Target, a DUF1652 domain-containing protein from Pseudomonas: MALNHSEIERLFAKHMPICSCQAKSHDDGTTTLRFTHRDTHDTLTLDAMPDGQLQTERSIQRLCLTLEGEFTSLLARRDAPASRHG

Starting antibody Fv: VH: QVQLQESGPGLVKPSETLSLTCTVSGGEMQIHYSSWIRQPPGKGLEWIGYILPLGFTQYNPSLKSRVTISVDTAKNQFSLNLNSVTAADTAVYYCARRRLRLQIDGHPPEPKDVWGQGTPVTVSS VL: DIVMTQSPLSLPVTPGEPASMSCRSSQSGSKNEDRGGQDWYLQKPGQSPQLLIYLGSKLYSGVSDRFSGSGSGTNFTLKISRVEAEDVGVYYCMQSSVNPYTFGPGTKVDIK

The two are predicted to dock like this:
């Protein structure tokens, strides 16, 4: 049984607790995922996550390991001296 | 800077398996589409499929029964296996990598689209 | 599958003049959101494809601003404001909204 939006959001929040998650499915076979960092309120949006990556808790858990690294890395690059203005 | 290089045999016999490896050099984001694309002689580009670092794959339905794409993140490599080849599989094979579309506070990073030089493969009957 | 078509298939050009080519998809990949993946690639003779335009209209880094992309839904246009000799090659449109990703047949640009 495919996971609905609420289950996807709950599983991301469970396995990546530093963030809350909003999910919006689209009729093109992808889902937009918006993560909000609970402490800094910075956001990370994945515009076109293939639905196949969101079918099980295991796949979501594995994504969370990668996404925490990506989120941290992208925020660090945004805050680096060459790009810092916000 | 990221660079991609295809490797593998340039000649494959009919009915055998075509195996290619793409080696990625340079540091990158961990979430990418790693793709294989081919171009038969004198023809256009055909998407074969992609793999995400966690192993999720999507394949062109016309090839799905014969194709496997795999990734070895420890070696920064991803591979293509195409079974039961025929002369119709003769092409230049490209590997390519592109960042999954991400936005930070509504500002998407550039896609970081990178292609290998391509490797010609001939299936000789 | 989304079928991409391109027009014209052959485009002779004169250096210094503008050029335009179009791409059509058999169905829309995304509704009026900036979520659809429509790209333009140039394959120069003997080279691998290189990205020019992504998301329909966004110019890829390092690409001359003589190139511009427009369109949405099922109709897309690539324009070159002033053609230069290095623009010779085959221009492919690609959709990456719906699997399988598909390329158009290409528009071959040659100097007259």
């Amino acid at each position: 049984m495919a996971l609905n939006h609420s289950e996807i959001e709950r599983l991301f929040a469970k396995h990546m607790p530093i963030c809350s998650c909003q999910a919006k499915s689209h009729d093109d076979g992808t889902t937009t995922l918006r993560f909000t960092h609970r402490d800094t309120h910075d956001t990370l949006t994945l515009d076109a996550m293939p639905d196949g990556q969101l079918q099980t808790e295991r796949s979501i858990q594995r994504l969370c390991l990668t996404l925490e690294g990506e989120f941290t890395s992208l925020l660090a690059r945004r805050d680096a001296p060459a790009s810092r203005h916000g | 800077q990221v660079q991609l290089q295809e490797s593998g045999p340039g000649l494959v016999k009919p009915s055998e398996t075509l195996s290619l490896t793409c080696t990625v050099s340079g540091g990158e984001m961990q979430i990418h589409y790693s793709s294989w694309i081919r171009q038969p002689p004198g023809k256009g580009l055909e998407w074969i499929g992609y793999i995400l670092p966690l192993g999720f794959t999507q394949y062109n339905p016309s090839l799905k029964s014969r194709v496997t794409i795999s990734v070895d993140t420890a070696k920064n490599q991803f591979s293509l296996n195409l079974n039961s080849v025929t002369a119709a599989d003769t092409a230049v094979y490209y590997c390519a990598r592109r960042r999954l579309r991400l936005q930070i506070d509504g500002h998407p990073p550039e896609p970081k689209d990178v292609w290998g030089q391509g490797t010609p493969v001939t299936v000789s009957s | 599958d989304i079928v991409m078509t391109q027009s014209p298939l052959s485009l002779p050009v004169t250096p210094g003049e503008p050029a335009s080519m179009s791409c059509r998809s058999s169905q829309s990949g995304s509704k009026n959101e900036d979520r659809g993946g429509q790209d333009w690639y140039l394959q120069k003779p003997g080279q691998s494809p290189q990205l020019l335009i992504y998301l329909g209209s966004k110019l890829y880094s390092g690409v001359s601003d003589r190139f511009s992309g427009s369109g949405s839904g099922t109709n897309f246009t690539l324009k070159i404001s002033r053609v230069e000799a290095e623009d010779v090659g085959v221009y492919y449109c690609m959709q990456s909204s719906v699997n399988p990703y598909t390329f158009g047949p290409g528009t071959k640009v040659d100097i007259k």

The site combines a strand at target residues 42–46, the following loop with Asp47, and a helical surface where Leu63, Leu67, Phe71 and Leu74 lie among charged residues such as Glu70 and Arg77. Numbering is sequential along each chain, and the starting Fv has no reliably modelled pose. All structures and binding effects described here come from prediction rather than experiment.

## VH 31 and 102, VL 97

The first design combines VH Ile31 to Gln (CDR-H1), VH Leu102 to Phe (CDR-H3) and VL Ser97 to Gly (CDR-L3). Computed binding goes down. With no dependable pose before or after, the loss cannot be traced to a contact or to one mutation.

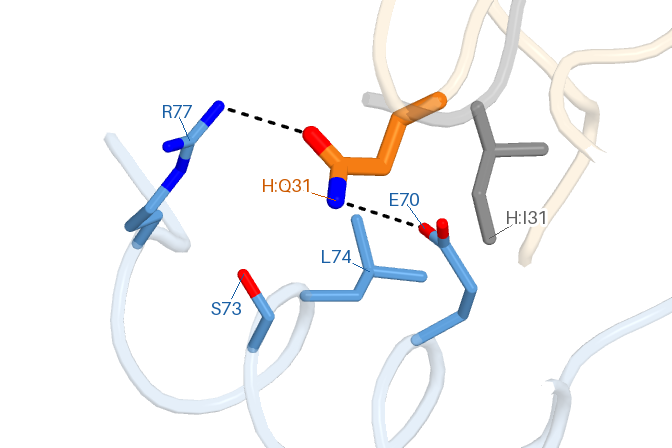
VH Ile31 to Gln near target Glu70 and Leu74, with the old binder overlaid on the new pose, the old side chain gray, the new orange and the target blue. Only one of the repeated predictions is pictured each time, with dashes for its possible hydrogen bonds; some don't hold up in repeat predictions, and the text doesn't count them.

## VH 104

VH Ile104 to Gln, in CDR-H3, has a negative predicted effect. The pose remains uncertain, but losing a hydrophobic side chain may be the cost.

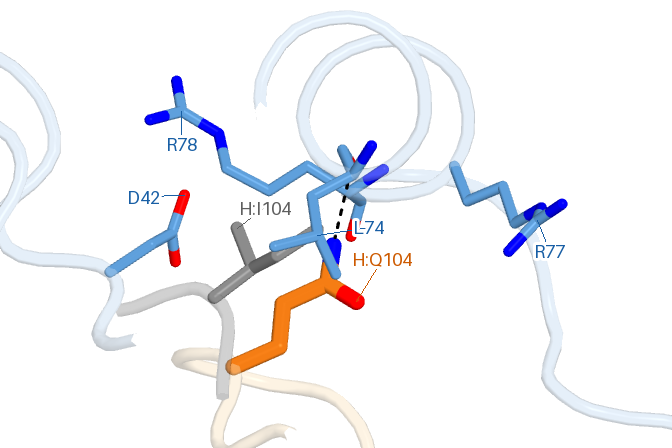
VH Ile104 to Gln near target Leu74 and Arg78, with the old binder overlaid.

## VH 56

In CDR-H2, VH Phe56 to Ser is predicted to be tolerated. The serine rests against target Gln53, but this brings no computed gain, and the starting Fv stays.

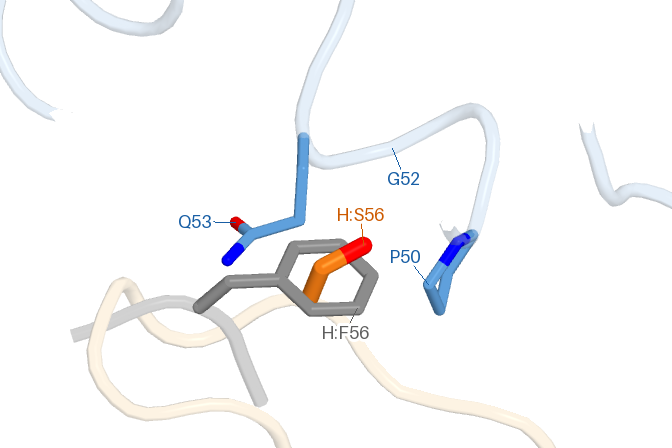
VH Phe56 to Ser beside target Pro50, Gly52 and Gln53.

## VH 50 and 103

Together, VH Tyr50 to Ile (CDR-H2) and VH Gln103 to Ile (CDR-H3) are predicted to be damaging. Both remove hydrogen-bonding groups, though no trustworthy pose shows whether that matters.

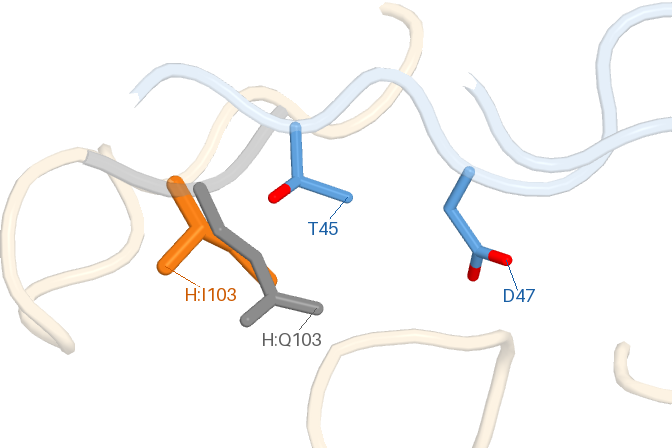
VH Gln103 to Ile beside target Thr45 and Asp47.

## VH 104 again

With VH Ile104 to Glu, computed binding goes down, and the pose is still unresolved. Both a neutral and a charged polar residue have now fared worse here, suggesting a preference for hydrophobic side chains.

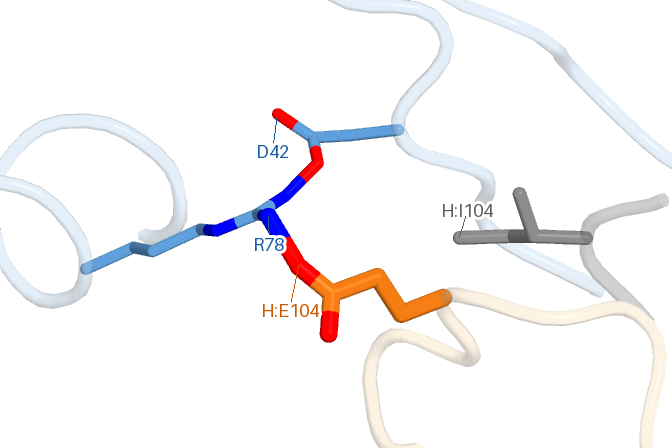
VH Ile104 to Glu near target Asp42 and Arg78, with the old binder overlaid.

## VL 33

VL Glu33 to Leu, in CDR-L1, leaves computed binding about level. The leucine finds no lasting partner on the target, which may be why the change matters little.

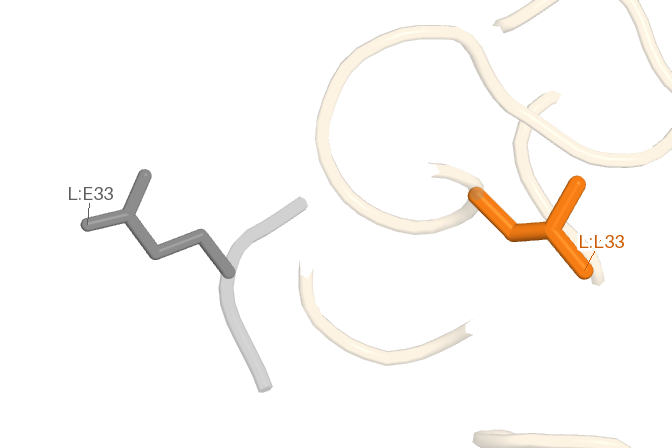
VL Glu33 to Leu, with the old binder overlaid and no target residue close enough to draw.

## VH 102

The predicted effect of VH Leu102 to His is neutral. A fairly bulky polar ring can apparently replace leucine, although the Fv still cannot be placed with confidence.

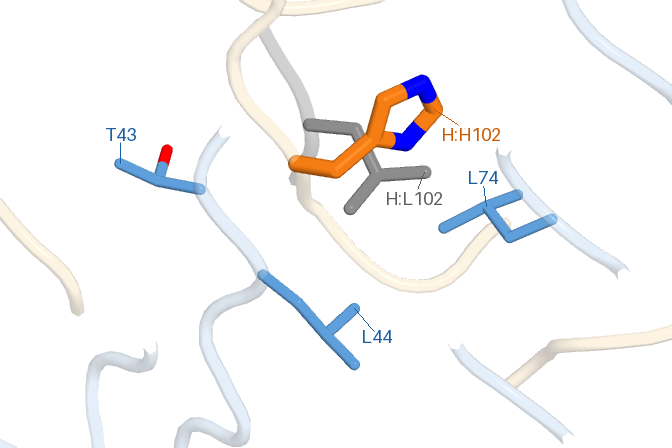
VH Leu102 to His near target Leu44 and Leu74, with the old binder overlaid.

## VH 102 again

VH Leu102 to Asn is predicted to destabilize the complex. There are no reliable contacts to consult, but asparagine may offer too little nonpolar surface compared with leucine or histidine.

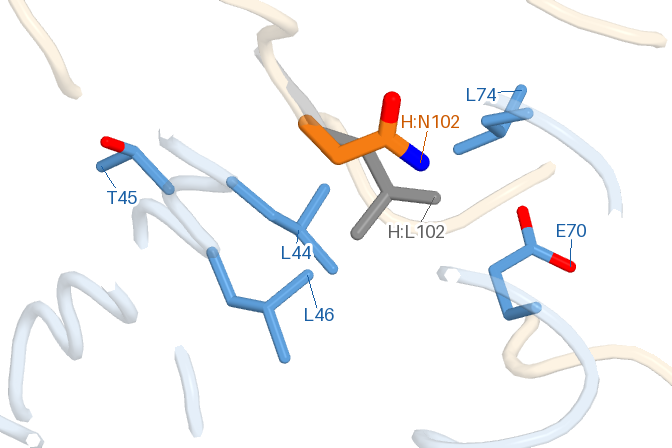
VH Leu102 to Asn near target Leu44, Leu46 and Leu74.

## VL 31, 35 and 97

VL Lys31 to Ala and VL Arg35 to Val in CDR-L1, with VL Ser97 to His, leave computed binding essentially unchanged. Two positive charges go, but the pose is too uncertain to judge their role.

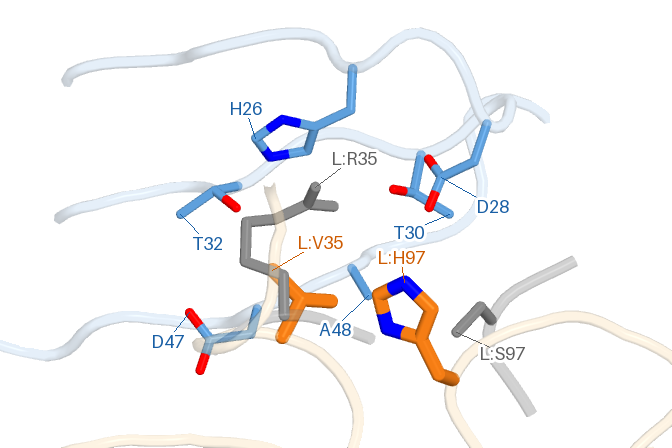
VL Arg35 to Val and VL Ser97 to His, with target His26, Asp28 and Asp47.

## VH 105

VH Asp105 to Thr, in CDR-H3, is predicted to be tolerated. Its backbone hydrogen-bonds to the backbone of target Thr43, yet the starting Fv remains the best design so far.

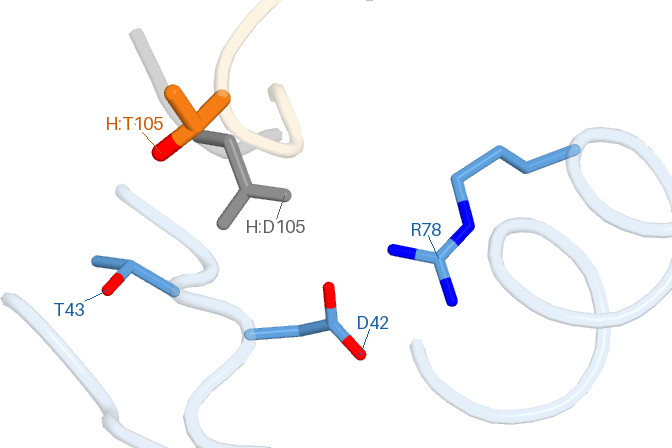
VH Asp105 to Thr beside target Asp42, Thr43 and Arg78.

## VH 105 again

With VH Asp105 to Asn, computed binding goes up sharply, and this becomes the best design so far. Where the pose was undefined, the asparagine now lies against target Asp42 and hydrogen-bonds to it. It also bonds with target Thr43, both backbone to backbone and through side chains.

Aspartate would probably be repelled by target Asp42. Threonine also removes that charge without a gain, so the amide's reach and hydrogen bonding seem to matter as well.

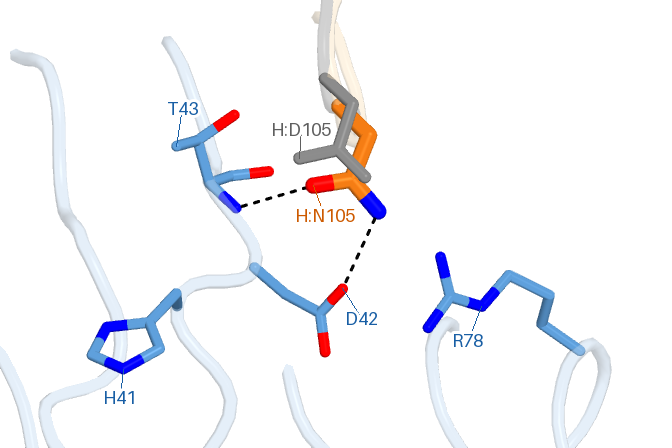
VH Asp105 to Asn beside target Asp42 and Thr43.

## VH 103

On this new background, VH Gln103 to Asn is predicted to be severely damaging. The shorter residue keeps the backbone pairing with target Thr45 and a hydrogen bond to target Asp47, but no longer packs against that aspartate. VH Arg99 also loses its salt bridge to target Glu70. Perhaps the loop has to move for the shorter amide to reach, though the contacts only partly explain so large a loss.

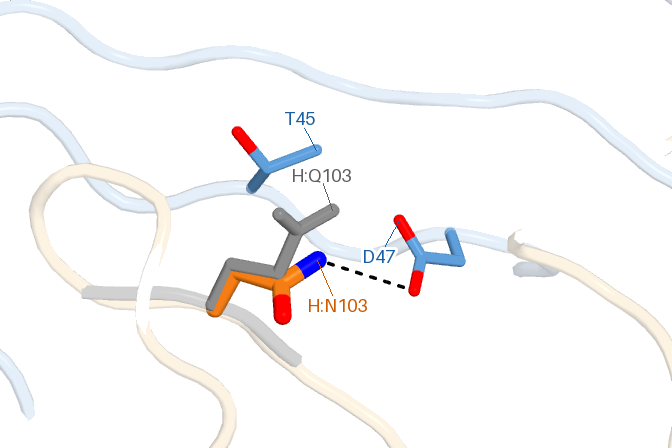
VH Gln103 to Asn beside target Thr45 and Asp47.

## VH 100 and 102

VH Leu100 to Met and VH Leu102 to Met, both in CDR-H3, are jointly predicted to stabilize the complex and are carried forward. VH Met100 packs against target Met49, which the leucine only grazed, while VH Met102 keeps the contacts with target Leu44 and Leu46. VL Arg35 stops packing on target Asp47. Longer, flexible side chains may fit this hydrophobic patch better, but the credit cannot be divided.

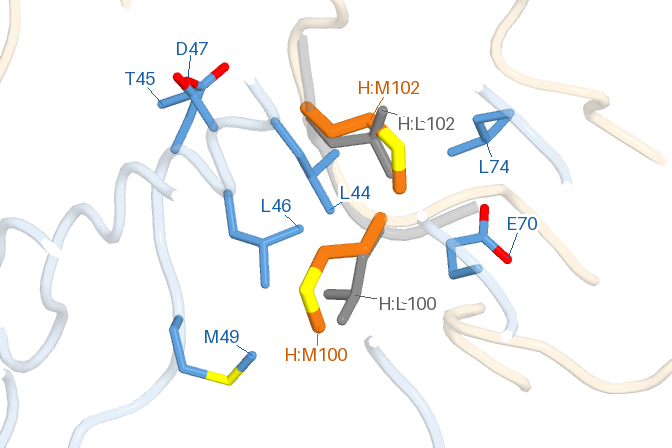
VH Leu100 to Met and VH Leu102 to Met, with target Leu44, Leu46 and Met49.

## VH 54

VH Leu54 to Asn, in CDR-H2, makes little difference to computed binding and is not kept. Packing against target Arg62 and Leu63 gives way to a hydrogen bond with target Gln53. Elsewhere, VL Lys31 gains a salt bridge to target Asp27 and VH Gln103 packs on target Asp47, while VH Asn105 loses one bond to target Thr43. Gains and losses appear to cancel.

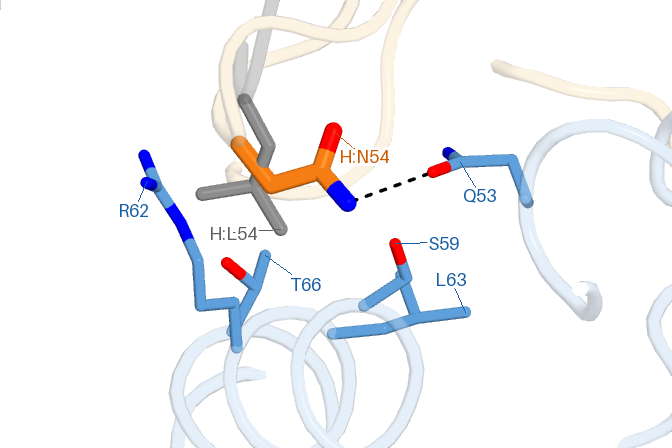
VH Leu54 to Asn among target Gln53, Arg62 and Leu63.

## VH 101 and 109

The CDR-H3 pair VH Arg101 to Lys and VH Pro109 to Asp has a neutral predicted effect and is set aside. Lysine loses arginine's salt bridge and packing with target Asp47 but retains the backbone hydrogen bond. The aspartate just brushes target Leu74, where proline had no persistent contact. The salt bridge may be dispensable, or offset by new packing of VH Gln103 and VL Arg35 on target Asp47.

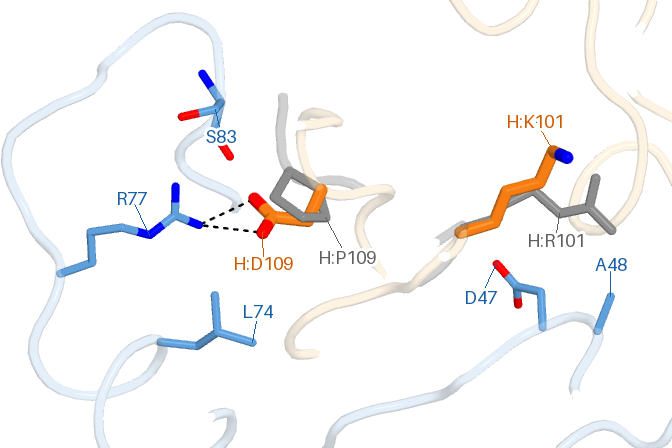
VH Arg101 to Lys and VH Pro109 to Asp, with target Asp47, Leu74 and Arg77.

## VH 56 again

Computed binding holds steady with VH Phe56 to Val, so phenylalanine stays. Valine loses touch with target Pro50 but still covers target Gly52 and Gln53. Given the earlier serine result, the aromatic ring seems optional.

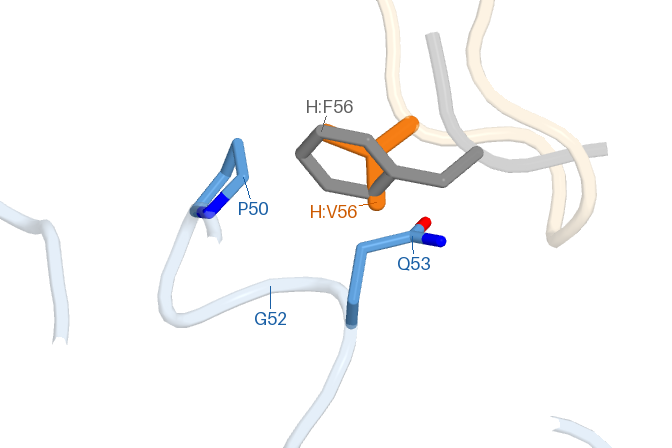
VH Phe56 to Val beside target Pro50, Gly52 and Gln53.

## VL 60 and 98

VL Tyr60 to Lys (CDR-L2) and VL Val98 to Thr (CDR-L3) are predicted to be tolerated, without displacing the best design so far. Neither position consistently touches the target before or after. VH Gln30 loses its packing on target Glu70, and VH Asn105 one bond to target Thr43, at no apparent cost.

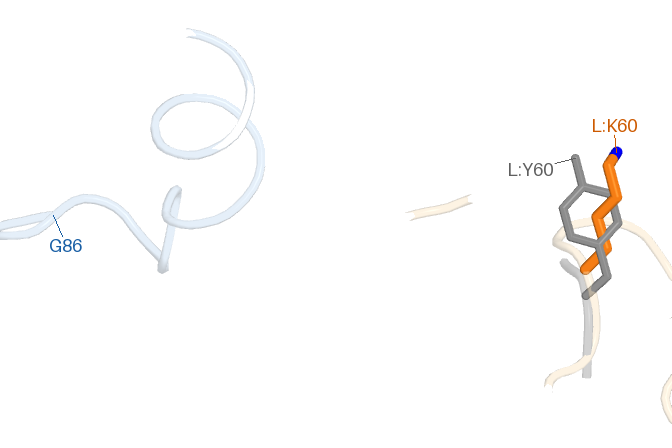
VL Tyr60 to Lys, with target Gly86.

## VH 30, 100 and 104

VH Gln30 to Ser (CDR-H1), VH Met100 to Ile and VH Ile104 to Leu are together predicted to be advantageous, and all are kept. The pose shifts. VH Ile100 trades target Met49 for Leu46, and VH Leu104 trades target Leu44 for Phe71 while keeping Leu74. VH Ser30 only skims target Thr66 and Glu70, where glutamine packed on the latter.

VH Pro109 now also packs on target Leu74, and VH Leu54 on target Ser59, although VH Ile31 loses its packing on target Glu70 and VH Asn105 one bond to target Thr43. A better hydrophobic fit is a plausible reason for the gain, but no mutation is isolated.

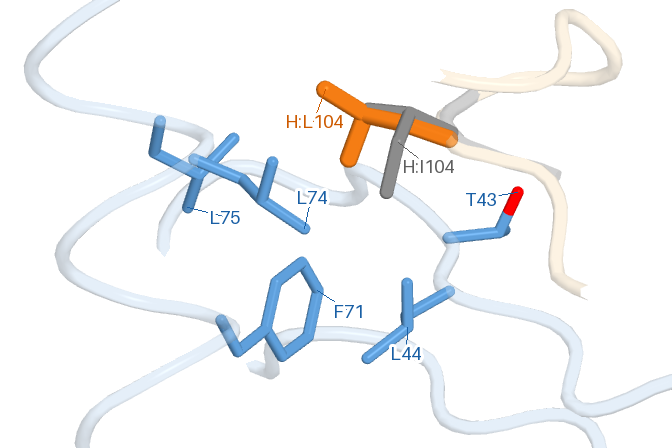
VH Ile104 to Leu among target Leu44, Phe71 and Leu74.

## What the predictions favor

That design is the best overall, with a confidently modelled interface and computed binding far above the start. It carries Ser30, Ile100, Met102, Leu104 and Asn105, all in VH.

Final Fv: VH: QVQLQESGPGLVKPSETLSLTCTVSGGEMSIHYSSWIRQPPGKGLEWIGYILPLGFTQYNPSLKSRVTISVDTAKNQFSLNLNSVTAADTAVYYCARRRIRMQLNGHPPEPKDVWGQGTPVTVSS VL: DIVMTQSPLSLPVTPGEPASMSCRSSQSGSKNEDRGGQDWYLQKPGQSPQLLIYLGSKLYSGVSDRFSGSGSGTNFTLKISRVEAEDVGVYYCMQSSVNPYTFGPGTKVDIK

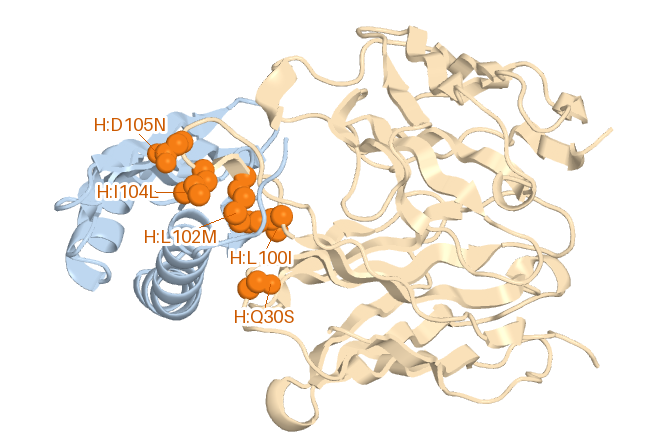
The final complex, with the target pale blue, the binder pale orange and side chains that differ from the start as orange spheres.

The predictions favor a CDR-H3 that runs along the target strand like an added β-strand, with VH 101, 103 and 105 pairing through their backbones with target Asp47, Thr45 and Thr43. Amides suit two of these positions: asparagine at VH 105, facing target Asp42, and the longer glutamine at VH 103, reaching target Asp47. The alternating positions, VH 100, 102 and 104, do best with aliphatic or methionine side chains against target Leu44, Leu46, Phe71 and Leu74.

Modelled salt bridges surround this core, joining VH Arg99 to target Glu70, VH Glu28 to target Arg77, and VL Lys31 and Arg35 to target Asp27 and Asp28, though none was tested alone. VH 54 and 56 touch the target but accept substitution.

The models argue against aspartate at VH 105, a shortened amide at VH 103, asparagine at VH 102, and glutamine or glutamate at VH 104.